The starting design was a 67-residue minibinder against a HAD-IA family hydrolase from Betaproteobacteria. All structures and binding outcomes described here were computed, and none was measured.

Target sequence: MAKAFDLIVFDWDGTLMDSTAHIVHAIQAASRELGLPVPDKNRARHVIGLGLVDALRYACPELEPSHYQEMVAAYRHHYLAGDHAIELFDGVREGLAELRDSGVFLAIATGKSRVGLDRVLQETGIGEFFDATRTVDECHSKPHPSMLEQLTDQLGADVRRTLMVGDTTHDLQMANNA

Starting design: EKYRVHIKPFGRGLSAIFPDDPGSIEVMFLVLFYLVYTGEPLEAVEFDDEEVEELKRLVAEAKRRRR

The binder's second strand formed backbone hydrogen bonds with target T162, M164 and G166. Its first helix laid I25, F29, L32 and F33 across a largely hydrophobic surface that included target F89, V92, L96 and L99. At the margins, binder D20 and K63 formed salt bridges with target R45 and E98, respectively.

## Round 1: L14M/S15Q

In the binder's second strand, L14 touched target F5 and hydrogen-bonded through its backbone to T162 and M164, while S15 only grazed L163 and M164. Predicted affinity rose with the two mutations, and this variant became the working design. M14 kept the leucine's contacts, Q15 rested against target M164, and binder R12 no longer sat near the like charge of target R160. Added packing or eased repulsion may have contributed, but neither mutation was tested alone.

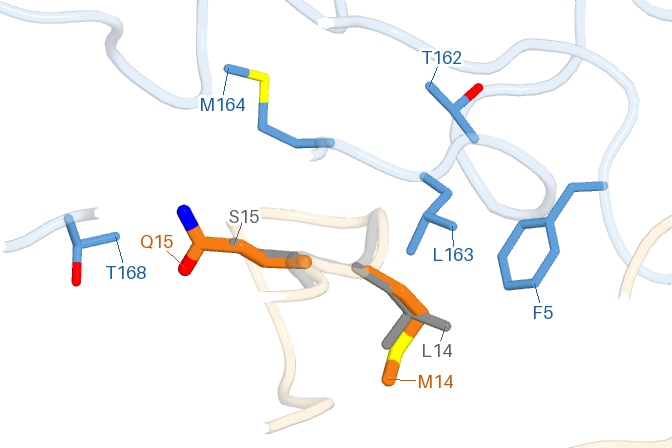
L14M/S15Q near target F5, T162, L163 and M164, with old side chains in gray, new ones in orange and target residues in blue. In every panel, a dashed line is a polar contact in that particular model; the description keeps to bonds found in a majority of the models.

## Round 2: F10H/G39F

Binder F10, in the first strand, lay against target H144, P145, L148 and M164, whereas loop residue G39 skimmed A2, K3 and A4. The pair was expected to hurt and was dropped. H10 retained only M164, F39 reached target F5, and binder R12 lost a salt bridge to target E149. The more polar histidine probably suited this mostly nonpolar patch less well, although G39F could share the blame.

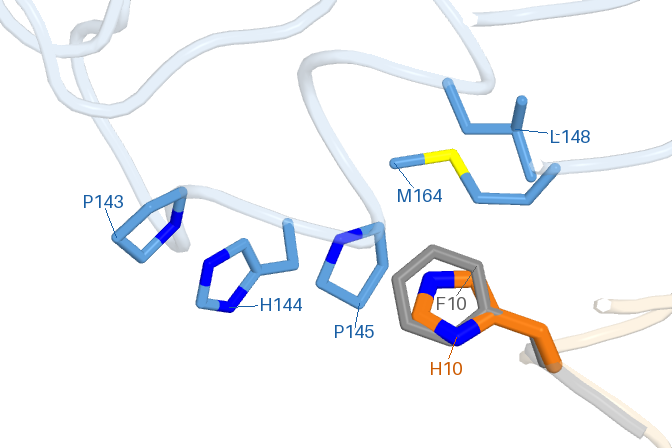
F10H beside target H144, P145, L148 and M164.

## Round 3: I25T

I25, in the binder's first helix, contacted target F89. With threonine there, predicted affinity was about the same, and the working design kept isoleucine. T25 still touched F89, though binder P22 no longer did. A smaller β-branched side chain apparently sufficed, even a partly polar one.

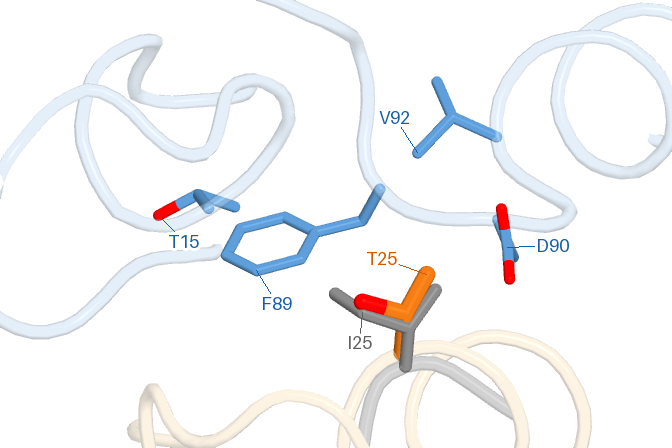
I25T near target F89, D90 and V92.

## Round 4: F10T/I17W

These mutations replaced binder F10, on the patch around target L148, and second-strand I17, which brushed target G166 and T168. By the model, the variant was less likely to bind, and it was set aside. W17 lay against G166 and D167, but T10 had no stable partner on the target. Losing the aromatic ring's packing was a plausible cause, though the tryptophan's effect could not be separated.

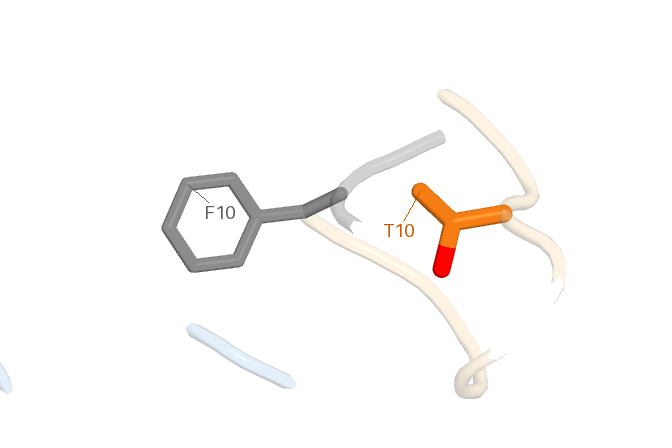
F10T, with the old binder overlaid on the new pose and no target residue near enough to draw.

## Round 5: F10P

Proline alone replaced binder F10 and its contacts with target H144, P145, L148 and M164. Predicted affinity fell, so phenylalanine stayed. P10 made no lasting contact, and the binder moved: its K8 reached target L172 and N176, while its R12 left E149 and V159. Proline lacks both the reach of phenylalanine and a backbone NH, so it probably weakened the packing and may have disturbed the strand.

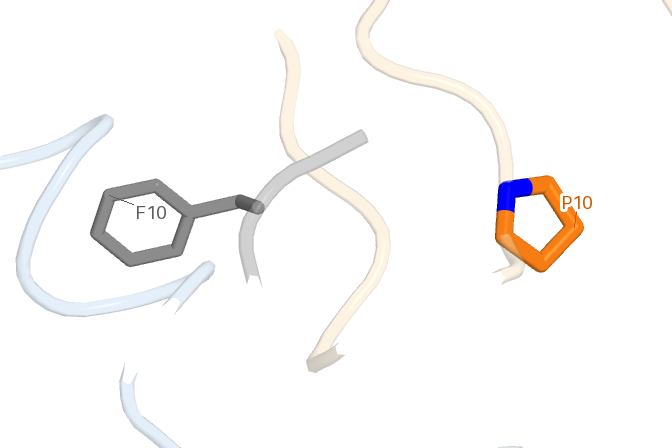
F10P, with the old binder superimposed on the new pose and no target residue within drawing range.

## Round 6: R66M

R66, near the binder's C-terminus, hydrogen-bonded to the backbone of target D101. Methionine was expected to hurt and was not retained. M66 touched target M1 instead, and farther off, binder F10 lost target H144 and P145. Methionine's side chain cannot donate a hydrogen bond, which may explain the decline.

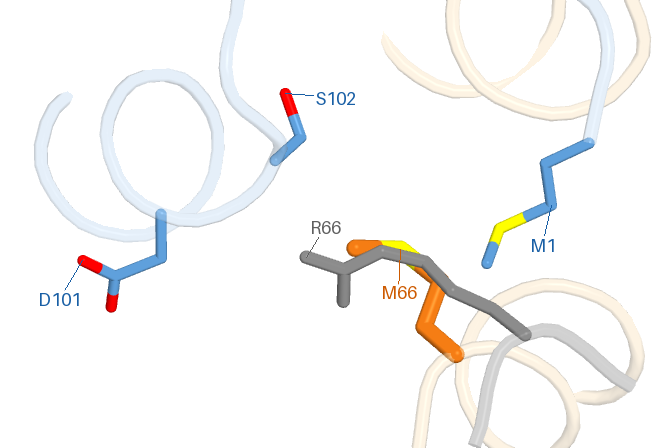
R66M near target M1, D101 and S102.

## Round 7: R12N

R12, in the loop between the binder's strands, formed a salt bridge with target E149 and leaned on V159. The asparagine variant was more likely to bind, by the model, and became the working design. N12 only grazed V159 and R160, but the binder repositioned. Its M14 left target F5 for L148, V159 and T162, and its F10 left H144 and P145. The shorter, neutral residue seemingly permitted a fit in which methionine packing outweighed the lost salt bridge.

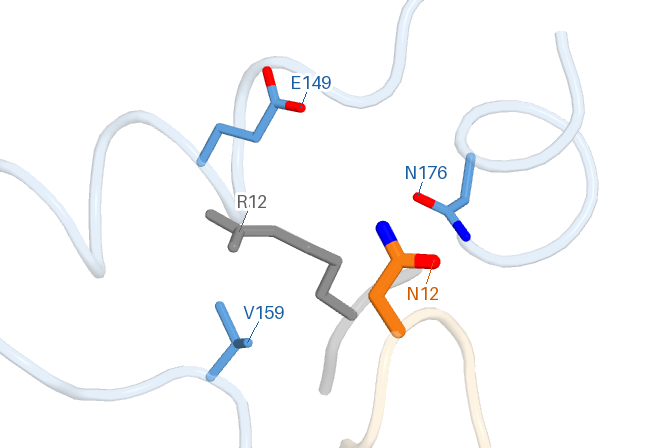
R12N near target E149, V159 and N176.

## Round 8: F10L/I25V/E26R

Binder F10 now touched target L148, M164 and L172. In the first helix, I25 contacted target F89, and E26 lay against D90 and G91. Together the mutations were expected to help, and all three were carried forward. L10 met target A175 and N176, V25 kept F89, and R26 added salt bridges to D90 and E94. Placing a positive charge beside two target carboxylates offered the clearest explanation, although E26R was never isolated.

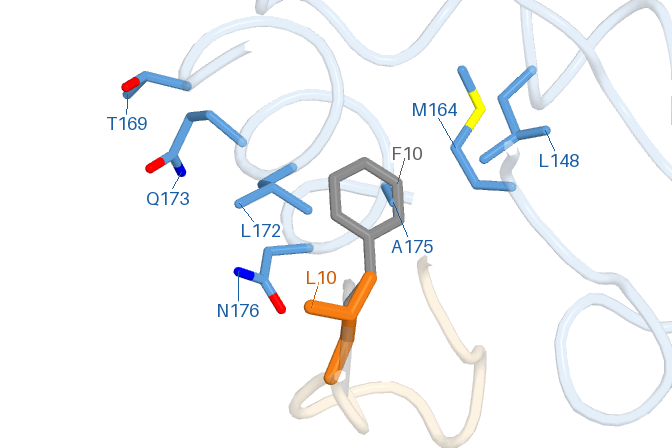
F10L among target L148, M164, L172, A175 and N176.

## Round 9: F29I

Binder F29, in the first helix, sat among target F10, V92, G95, L96 and L99. Isoleucine lowered predicted affinity and was rejected. I29 kept only V92, and binder L32 lost target L99. The shorter, branched side chain probably could not fill the hydrophobic hollow that the ring had spanned.

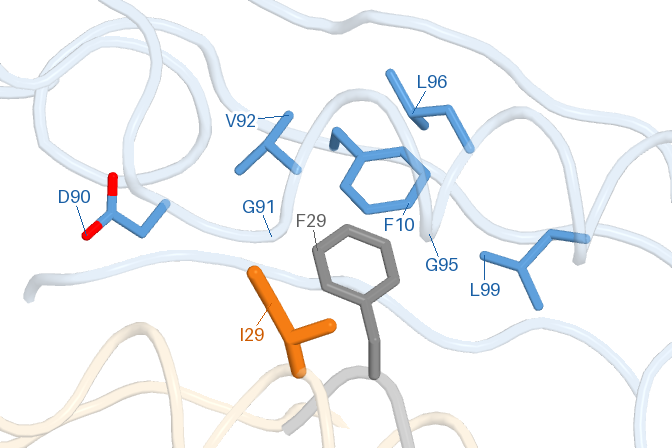
F29I among target F10, V92, G95, L96 and L99.

## Round 10: G13E/M14I/I17Y

All three mutations fell in the binder's second strand. G13 skimmed target V159 and R160, and M14 nestled among L148, V159, T162 and A175. I17 touched target L163 and made backbone hydrogen bonds to M164 and G166. Predicted affinity fell sharply, and the variant was discarded. The binder was displaced, leaving I14 and Y17 without persistent contacts and E13 just brushing target L172. Binder Q15 also lost its backbone bond to target M164. The strand pairing had apparently come undone, though no single mutation could be blamed.

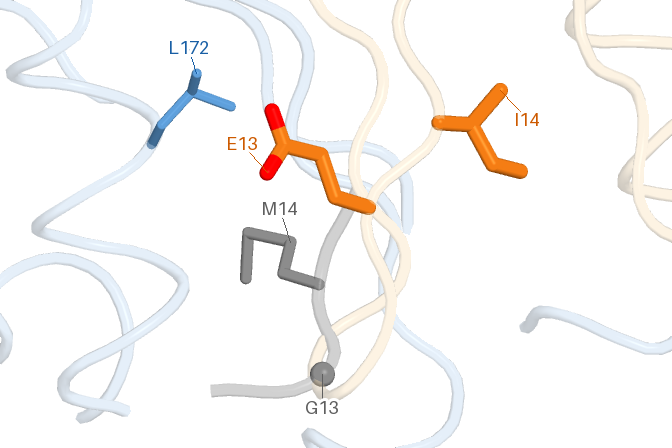
M14I and G13E near target L172, with the old binder overlaid on the new pose.

## Round 11: M14R/F29H/L35N

Binder M14 occupied the site by target L148 and V159, F29 the hollow by L96 and L99, and helical L35 touched target F5 and L163. By the model, this variant was far less likely to bind, and it was abandoned. It could not be placed reliably on the target, so its contacts were unknown. Putting charged or polar groups at three hydrophobic sites at once probably removed much of the drive to associate.

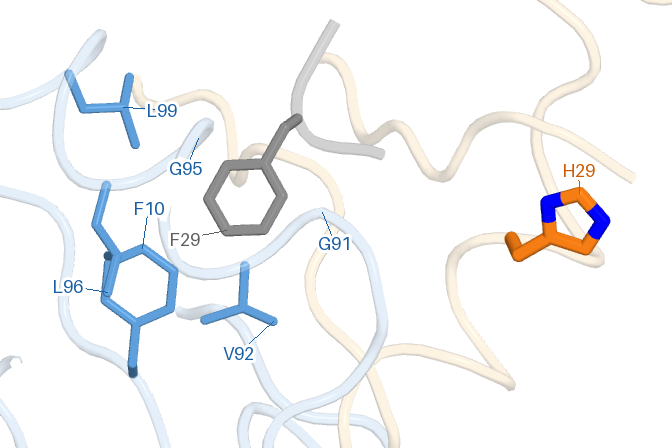
F29H, with the variant superimposed on the earlier pose, near target F10, V92, L96 and L99.

## Round 12: P22A/L32I

In the binder's first helix, P22 touched target F89, and L32 contacted target F10, L99 and V165. The pair was expected to make little difference and was not adopted. A22 still met F89, while I32 kept L99 and exchanged the other two partners for L163. Both replacements were nonpolar and of broadly similar size to the originals, which may explain the tolerance.

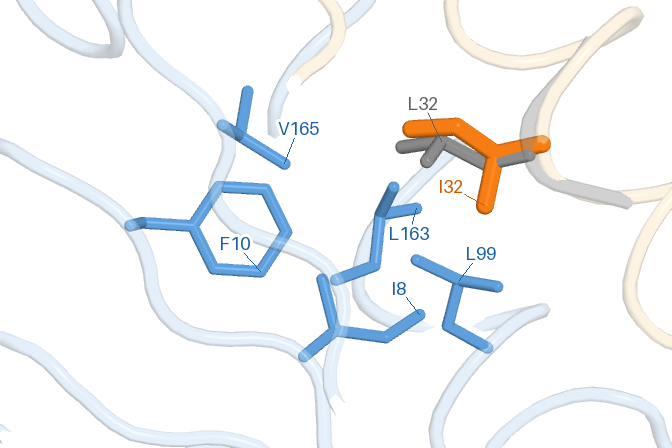
L32I near target I8, F10, L99, L163 and V165.

## Round 13: F18Y/M28A/G39I

Binder F18, in the second strand, rested on target G166 and D167, helical M28 touched V165, and G39 lay loosely by A4. The combination reduced predicted affinity, leaving the working design unchanged. Y18 and I39 made only glancing contacts, A28 made no stable one, and binder F29 lost target G95 and L99. Thinner packing was the likely cause, without a clear share for each mutation.

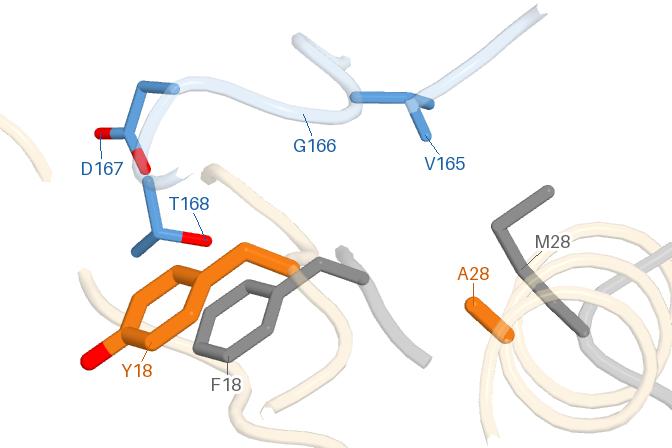
F18Y/M28A near target V165, G166, D167 and T168.

## Round 14: Q15V

Binder Q15 touched target L163 and hydrogen-bonded to M164 through its backbone. Valine left the variant about as likely to bind, by the model, and glutamine was kept. V15 preserved both interactions and added a backbone bond to target T162. This position appeared to depend more on main-chain pairing than on the glutamine side chain.

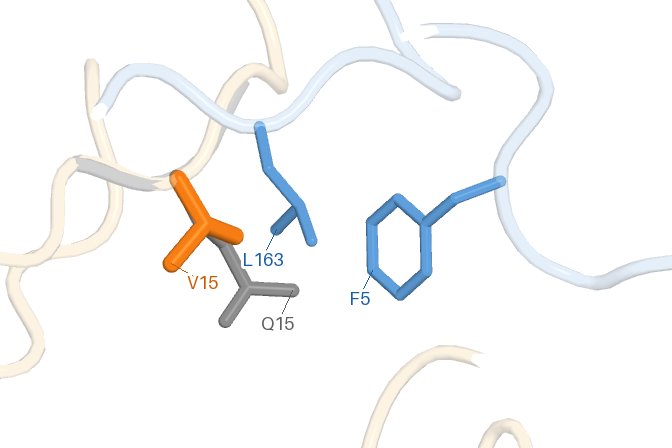
Q15V beside target F5 and L163.

## Round 15: V25F

Binder V25 rested against target F89. Phenylalanine was expected to hurt greatly and was not kept. F25 reached target T15 and V92 as well as F89, but binder P22 lost F89, and binder R26 lost both G91 and its salt bridge to D90. Since isoleucine, threonine and valine had all been accommodated, the ring was probably too bulky and pushed neighboring residues out of place.

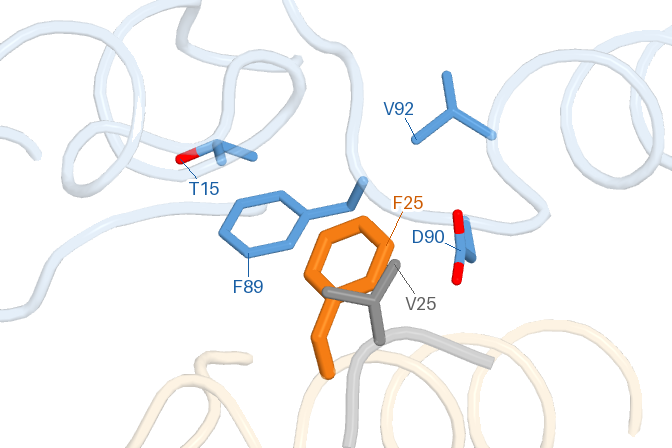
V25F among target T15, F89, D90 and V92.

## Round 16: L10F/E40V

Binder L10 contacted target A175 and N176, while loop residue E40 had no consistent partner on the target. Predicted affinity declined, and neither mutation was retained. The restored phenylalanine touched L148 and A175 but not N176, and V40 remained unengaged. Leucine may have suited the repositioned binder better, or valine may have acted indirectly; the contacts did not settle this.

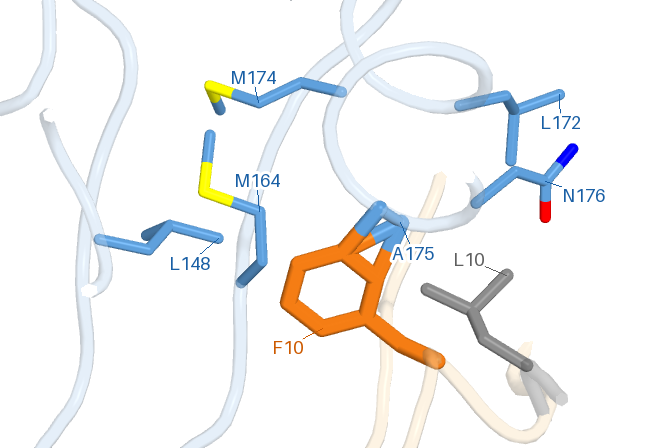
L10F near target L148, L172, A175 and N176.

## The resulting design

The best design overall came from round 8 and carried F10L/R12N/L14M/S15Q/I25V/E26R. By the model, it was far more likely to bind than the starting design, and its interface was predicted with confidence.

Final design: EKYRVHIKPLGNGMQAIFPDDPGSVRVMFLVLFYLVYTGEPLEAVEFDDEEVEELKRLVAEAKRRRR

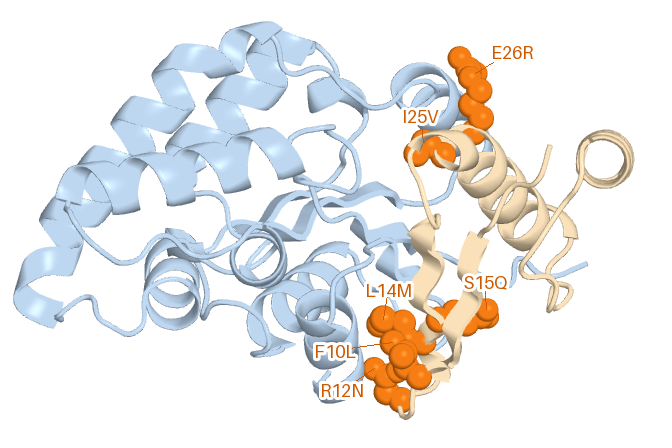
The final complex, with the target in pale blue, the binder in pale orange and side chains that differ from the start as orange spheres.

## What the predictions favored

The predictions favored a binder strand paired with target M164 and G166 through the backbone of positions 15 and 17, with either glutamine or valine at 15. Binder M14 supplied a long nonpolar side chain against target L148, V159 and A175. Nearby, binder position 10 did best with a sizeable hydrophobic residue, leucine in the final pose. Asparagine was preferred to arginine at 12, and it ultimately hydrogen-bonded to the backbone of target A175 and A178.

Along the binder helix, the model favored phenylalanine at 29 for the hollow around target V92, L96 and L99, flanked by nonpolar residues at 28, 32 and 35. Position 25 called for a compact side chain against target F89. The acidic rim was met by positive charges, with binder R26 facing target D90 and E94, and binder K63 facing E98.

The predictions argued against a bulky ring at binder position 25, isoleucine at 29, proline at 10 and methionine in place of R66. Combined mutations that broke the strand pairing or made several hydrophobic contacts polar were among those expected to hurt most.